# A helical minibinder against a Thermoplasmata multidrug transporter

The binder covers a mostly helical surface of its target, a multidrug transporter from Thermoplasmata, or possibly one domain of it. The surface takes in a helix near the N-terminus, a middle stretch of loop and helix, and the C-terminal helix with its tail. It mixes hydrophobic side chains with charges of both signs.

Target sequence: MKNRENMSAEDLRKESDWALFRERRQEWIGKYYTRLLTECAEDLYGPGTPSERFWNLEKHIREKKRILWRLDEFSRTTMHRVITDMLELNVITFADLEGFSDLFTECVKDALDMRKSIPD

Starting binder, 90 residues: SKKLDKLHKKFLKLKDEFIEEAKKNKKLKKFARMLLRVANYQFIDDPSEIEAFMRDFLEFAKRFAKRDKDLKKLYKKLKKVHKEYKEALQ

Here is the predicted structure of the unmutated complex.
Amino acid sequence: MKNRENMSAEDLRKESDWALFRERRQEWIGKYYTRLLTECAEDLYGPGTPSERFWNLEKHIREKKRILWRLDEFSRTTMHRVITDMLELNVITFADLEGFSDLFTECVKDALDMRKSIPD
Amino acid sequence: SKKLDKLHKKFLKLKDEFIEEAKKNKKLKKFARMLLRVANYQFIDDPSEIEAFMRDFLEFAKRFAKRDKDLKKLYKKLKKVHKEYKEALQ
């Protein structure tokens, strides 16, 4: 990290964004886990033989592990991608980004637009 | 280290070339400007953050590379530098 003497006003604003993310990320990740648990309950108690339900549940959890690993990343550099992922998953909305800098929210909007307009 | 610094500078140069080449493509020009803005938001301080920046840039660059053969060539060069950076980082 740069020390405070070498930080521009922009660097300080980015550090403010990072502080907000650190403060709020666990609540947002928790929302996703709550949704995942609801989906898993539907696998567990839904239609199918006991064997089918068990293996559908296992598959569901296995597939979501990749998403969870990406959401769990804790880095200043990947903060924008994690938040963009959460917006894309509808875990949060732009209202949840109140207090983040305009620069940050514009970067997240650009990232979402690029993902939508030039798909993988 | 000197090797990590050289690889970082090489990636940044190729990143700039990638963005400038993307601006020449009428279908990608708007998104090249968006990519520049996203890339400029980064915290590039220590080797692990630099590696994370390379990973994130490459995720976007792959999308562009699928749509332009000159960008695909630059994307391959960027990927090689990132691989070398990861190996040097371990």

The binder faces this surface with helices 2 and 3 and the loop between them. All structures here are computed, and each effect comes from comparing modelled interfaces, with nothing measured. Every variant is made from the parent sequence, the best design up to that point, and judged against it.

## Helix 2 and the target's C-terminal helix

Y41H with R67F ranks far lower than the starting design. The binder's Tyr41, on helix 2, lies against target Lys14, Met79, Leu103, Phe104 and Cys107 and hydrogen-bonds to Asp17, whereas the smaller histidine holds no steady contact. On helix 3, Phe67 still touches target Ile118 but gives up the arginine's hydrogen bond to the Pro119 backbone. Emptying the tyrosine's site seems the likelier cause, although the edits are not separated.

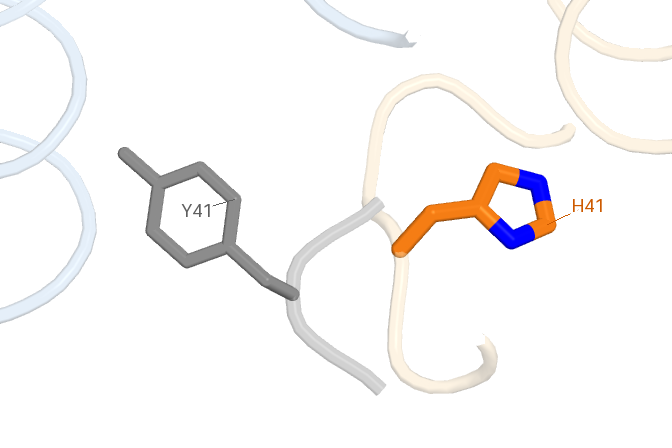
Y41H with the old binder laid onto the new pose, the old side chain gray and the new one orange; target residues, blue in these close-ups, are too distant to be drawn. These views use one predicted model apiece and draw its polar contacts as dashes; only those that persist from model to model count as bonds in the text.

M34K brings a predicted gain. The binder's Met34 rests against Asp110, Asp113 and Met114 on the target's C-terminal helix. Lysine keeps those contacts and adds salt bridges to the aspartates, while neighboring Leu35 comes to touch Met114. A long, flexible chain plausibly suits the site, and the positive tip may add to that fit without being essential. This variant becomes the parent sequence.

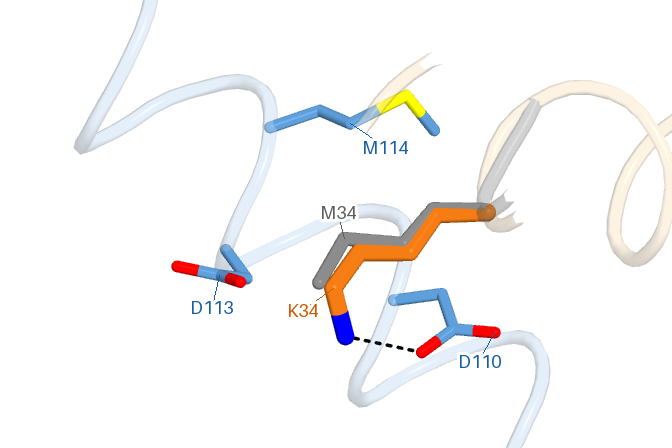
M34K beside target Asp110, Asp113 and Met114.

L36G leaves predicted affinity about where it was. Neither leucine nor glycine at this helix 2 position has a steady contact with the target, which probably explains the tolerance. Glycine generally destabilizes helices, so the result is no reason to adopt it, and Leu36 stays.

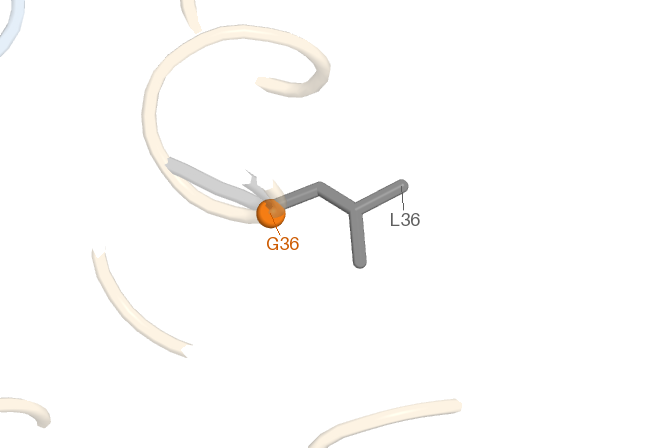
L36G, with no target residue near enough to be drawn.

Combining K34L and R67K gives a large predicted loss. The binder's Leu34 touches target Asp110 and Met114, but it cannot form salt bridges and no longer reaches Asp113. Lys67 stays against Ile118 while losing Pro119, including the backbone hydrogen bond. Binder Tyr41 also loses its backbone hydrogen bond to Lys14. With both helices affected, the loss cannot be assigned to either edit.

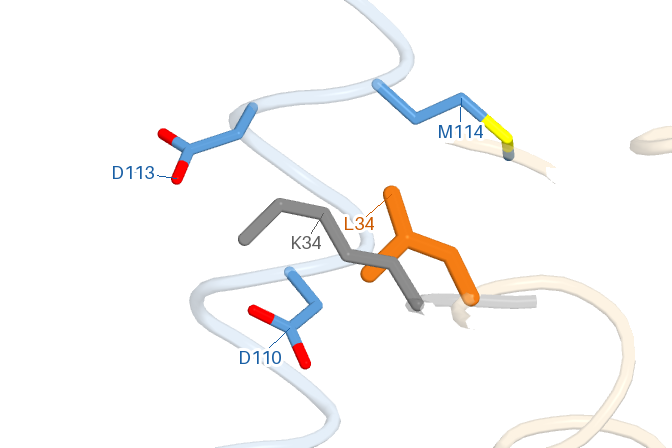
K34L with target Asp110, Asp113 and Met114.

With R37K, the ranking is essentially unchanged. Lysine at this helix 2 position makes the same salt bridge to target Asp110 as arginine, so the swap appears to disturb little. The parent sequence keeps Arg37.

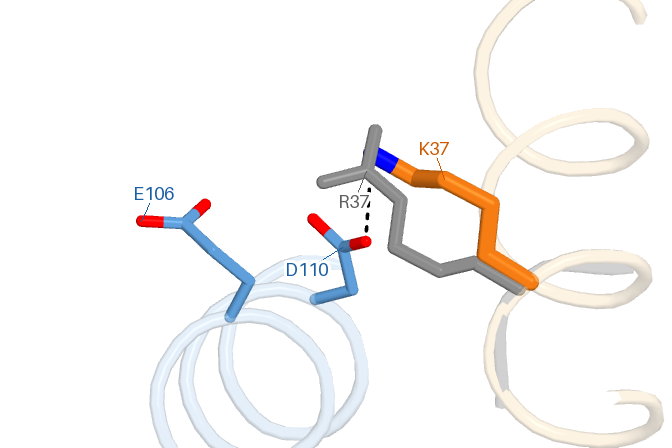
R37K near target Glu106 and Asp110.

F43L is also expected to make little difference. In the parent sequence, Phe43 sits in the loop after helix 2 and leans on target Asp11, while leucine finds no lasting partner. The ring's neighbors vary between modelled structures, which suggests a loose, peripheral contact. The edit is not kept.

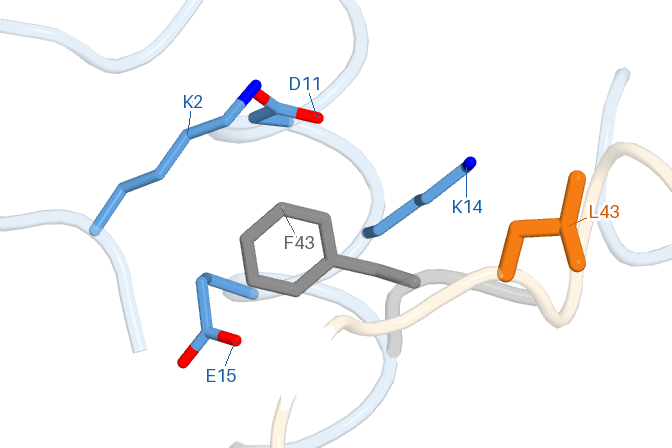
F43L among target Lys2, Asp11, Lys14 and Glu15.

Predicted affinity falls sharply when K34L is paired with R37M. Both binder positions lose their salt bridges to the target's acidic patch. Leu34 now lies against Asp110, Ala111 and Met114, and Met37 against Leu103 and Cys107. These new nonpolar contacts do not make up the difference, nor does a salt bridge from binder Arg33 to Glu106. Removing both positive charges may leave Asp110 and Asp113 covered without partners, though each edit's share is unknown.

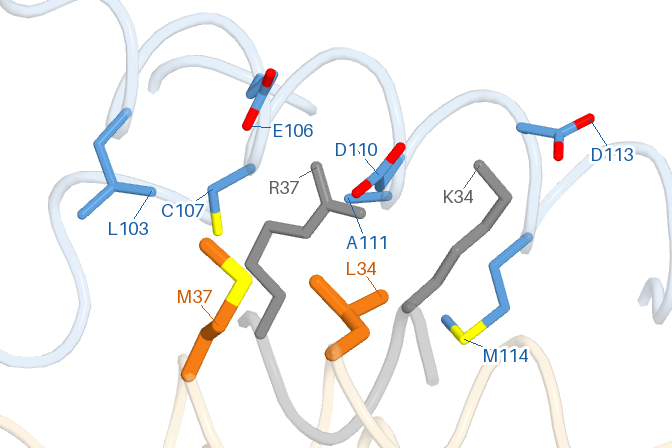
K34L and R37M with target Leu103, Glu106, Cys107, Asp110, Ala111, Asp113 and Met114.

## Helix 3, the target's tail and the His80 region

K66R ranks level with the parent sequence. The binder's Lys66, on helix 3, can form a salt bridge with Asp120 at the very end of the target, whereas arginine only grazes it. Chain ends are often mobile and exposed to water, which may be why this pairing counts for little. Lys66 remains.

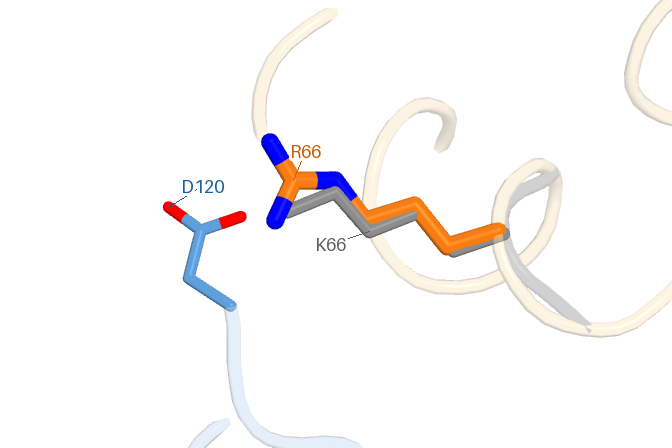
K66R next to target Asp120.

D56S produces no clear predicted change. The binder's Asp56, also on helix 3, touches target His80 and hydrogen-bonds to it. Serine keeps the hydrogen bond with less surface contact, so the aspartate's charge seems to contribute little in this arrangement. Serine is not carried forward.

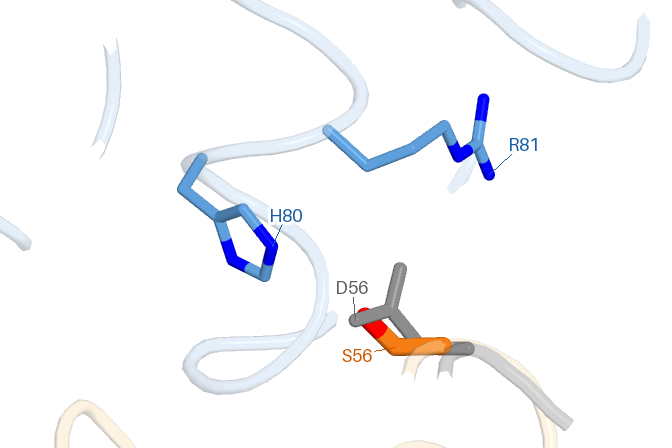
D56S with target His80 and Arg81.

F64D is expected to hurt badly. The binder's Phe64 covers target Met114 and Ile118, where the C-terminal helix runs into the tail, and aspartate makes no steady contact there. Binder Phe31 also loses Ile118, and Lys34 loses its salt bridge to Asp110. A short, charged group is a poor match for this greasy patch, and it probably loosens the surrounding cluster too. Because the edit is made alone, the loss can be traced to this position.

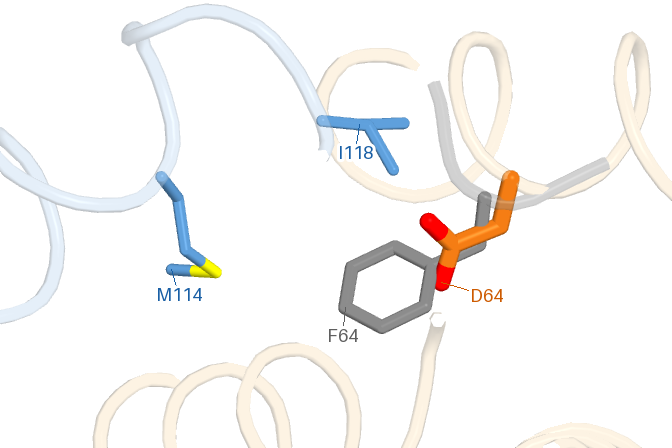
F64D facing target Met114 and Ile118.

Q42M together with D56E ranks higher. The binder's Gln42, at the end of helix 2, hydrogen-bonds to target His80 and the Thr77 backbone. Methionine instead rests against His80 and bonds to Thr77 through its own backbone. Glu56, one carbon longer than aspartate, leaves His80 to lie along Thr78 and Arg81 and form a salt bridge with the arginine.

Nonpolar cover for the histidine and the new charge pair could both help, apparently enough to offset like charges nearby: binder Glu56 is close to target Glu73, and binder Arg55 to target Arg81. Neither edit is tested alone, and both enter the parent sequence.

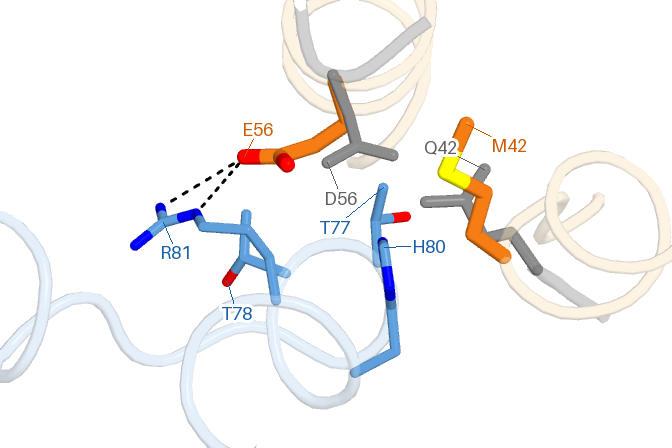
D56E and Q42M around target Thr77, Thr78, His80 and Arg81.

## Both helices and their connecting loop

K34M, which restores the starting residue, ranks about even with the updated parent sequence. Methionine still spans target Asp110, Asp113 and Met114, but without salt bridges. The contacts do not explain why lysine's earlier advantage is absent here. Its charge looks dispensable in this background, and the length and flexibility the two residues share may matter more. Lys34 is retained.

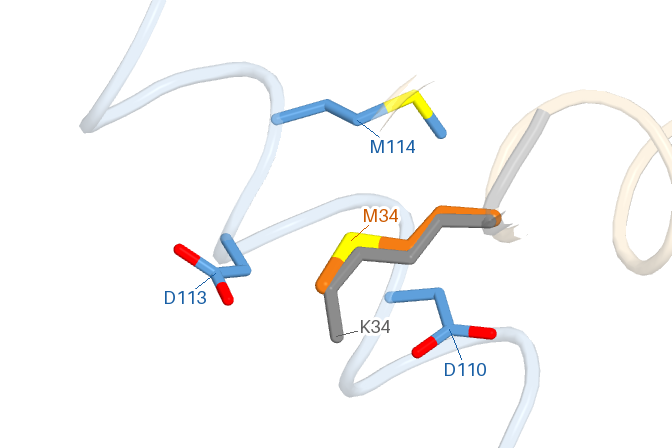
K34M against target Asp110, Asp113 and Met114.

For Y41E with E59D, predicted affinity falls. Binder Glu41 only brushes target Lys14, losing the tyrosine's hydrogen bond to Asp17 and its hold on Met79, Leu103, Phe104 and Cys107. On helix 3, Asp59 preserves the salt bridge to target Arg70. That points to position 41 as the probable cause: like histidine, glutamate seems unable to fill this largely hydrophobic site.

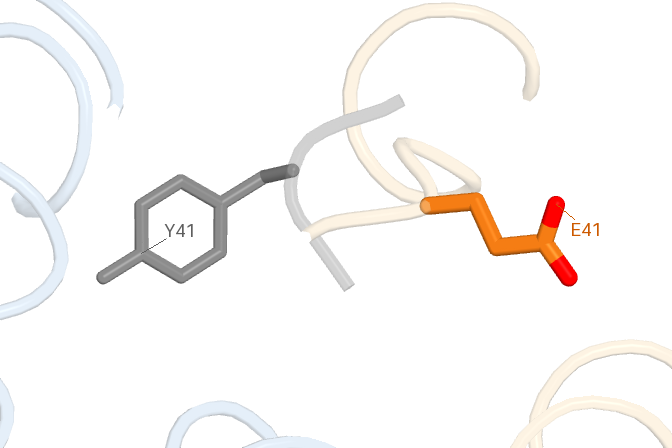
Y41E with the old binder laid onto the new pose and no target residue close enough to be drawn.

The variant carrying R63Y and F64W shows a predicted loss. The binder's Arg63 runs along target Arg115, Ile118 and Asp120 and hydrogen-bonds to the backbones of Arg115 and Ile118. Tyrosine keeps only a contact with Ile118. Trp64 leaves Met114 for Ser117, Ile118 and Pro119, and binder Phe31 loses Ser117 and Ile118. The missing hydrogen bonds, a ring too bulky for the cluster, or both could be responsible.

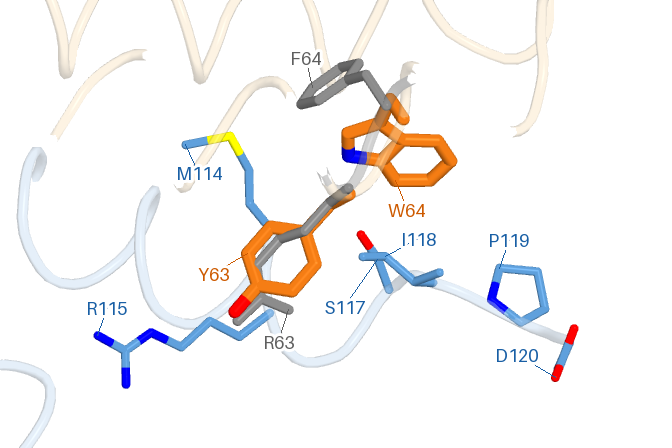
R63Y and F64W with target Met114, Arg115, Ser117, Ile118, Pro119 and Asp120.

V38I with E59D is predicted to be roughly neutral. On helix 2, Val38 touches target Cys107 and Met114. The larger isoleucine keeps Cys107 and trades Met114 for His80, Asp110 and Ala111, while binder Lys34 loses contact with Asp113 and Met114. Asp59 again pairs with target Arg70, though it also sits near the like charge of Asp120. Gains and losses may cancel, and neither edit is kept. The result supports the reading that Y41E drove the loss when it accompanied E59D.

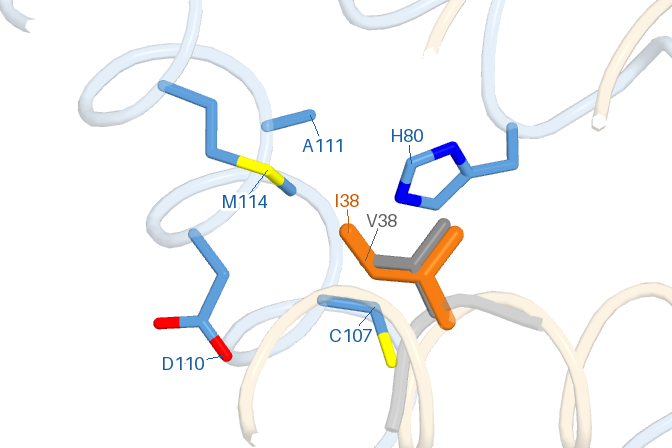
V38I amid target His80, Cys107, Asp110, Ala111 and Met114.

The ranking holds about steady for R37A with A52T. Alanine gives up the binder arginine's salt bridges to target Glu106 and Asp110. On helix 3, Thr52 rests on target Thr77 as alanine does, while binder Glu49 loses its hydrogen bonds to the Arg76 and Thr77 backbones. Unless threonine hides a cost, Arg37 looks expendable, perhaps because Lys34 still serves the acidic patch. The parent sequence is unchanged.

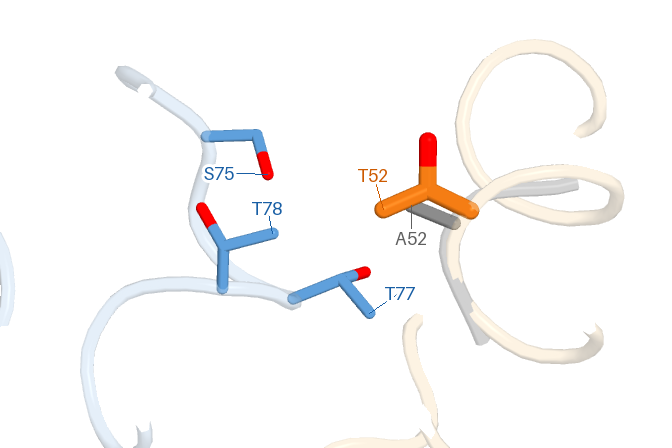
A52T beside target Ser75, Thr77 and Thr78.

K34L with D45Q ranks lower. Binder Leu34 touches target Asp110, Asp113 and Met114 but forms no salt bridges. In the loop, Asp45 has only a faint contact with target Lys2, and glutamine has no steady one. Nearby, binder Met42 and Phe43 lose their backbone hydrogen bonds to Thr77 and Lys14, and Ile44 leaves Arg76. Since methionine is tolerated at 34, lost charge alone is an unlikely explanation. Leucine's shorter, branched shape or a shifted loop could be the cause, and neither edit is kept.

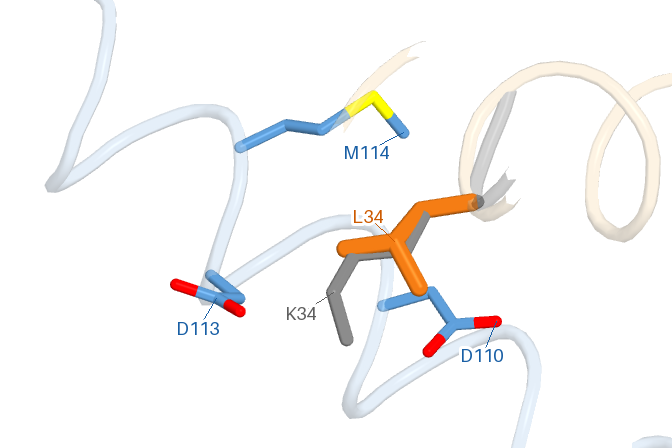
K34L alongside target Asp110, Asp113 and Met114.

## The assembled interface

The best design carries M34K, Q42M and D56E. It ranks far higher than the starting design, and its interface is predicted with confidence.

Best design: SKKLDKLHKKFLKLKDEFIEEAKKNKKLKKFARKLLRVANYMFIDDPSEIEAFMREFLEFAKRFAKRDKDLKKLYKKLKKVHKEYKEALQ

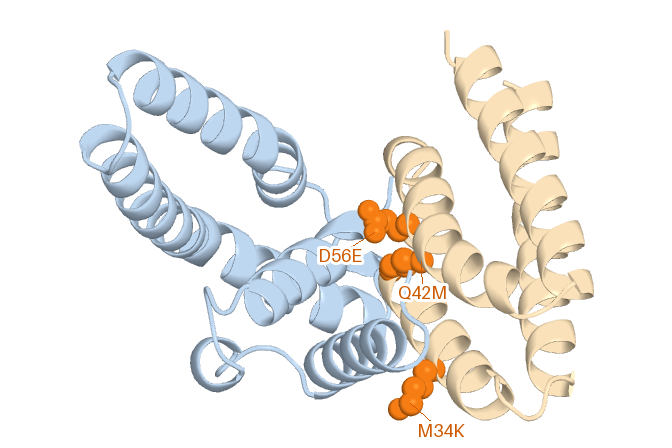
The whole final complex, with the target pale blue, the binder pale orange and the side chains that differ from the start as orange spheres.

## What this target wants from a binder

The predictions favor two aromatic anchors. Binder Phe64 covers target Met114 and Ile118, helped by Phe31 and Phe60, neither of which is edited here. Binder Tyr41 fills the site lined by Met79, Leu103, Phe104 and Cys107 while hydrogen-bonding to Asp17. Aspartate at 64 is clearly disfavored, and both variants that replace Tyr41 rank lower, though each has a second edit.

Over target Asp110, Asp113 and Met114, the predictions favor a long, unbranched side chain at binder position 34, with lysine matching or exceeding methionine. Leucine appears only in lower-ranking pairs and is best avoided, especially with the charge at 37 also removed. Around target His80 and Arg81, the favored combination is methionine at 42 with glutamate at 56.

Along the target's tail, binder Arg63 and Arg67 hydrogen-bond to the backbone and are worth keeping, although the evidence comes only from paired edits. Binder positions 36, 37, 38, 43, 52, 59 and 66 accept at least one substitution with little predicted effect. They offer the most room for change, provided the aromatic anchors stay seated and the target's Met114 and Ile118 keep their nonpolar cover.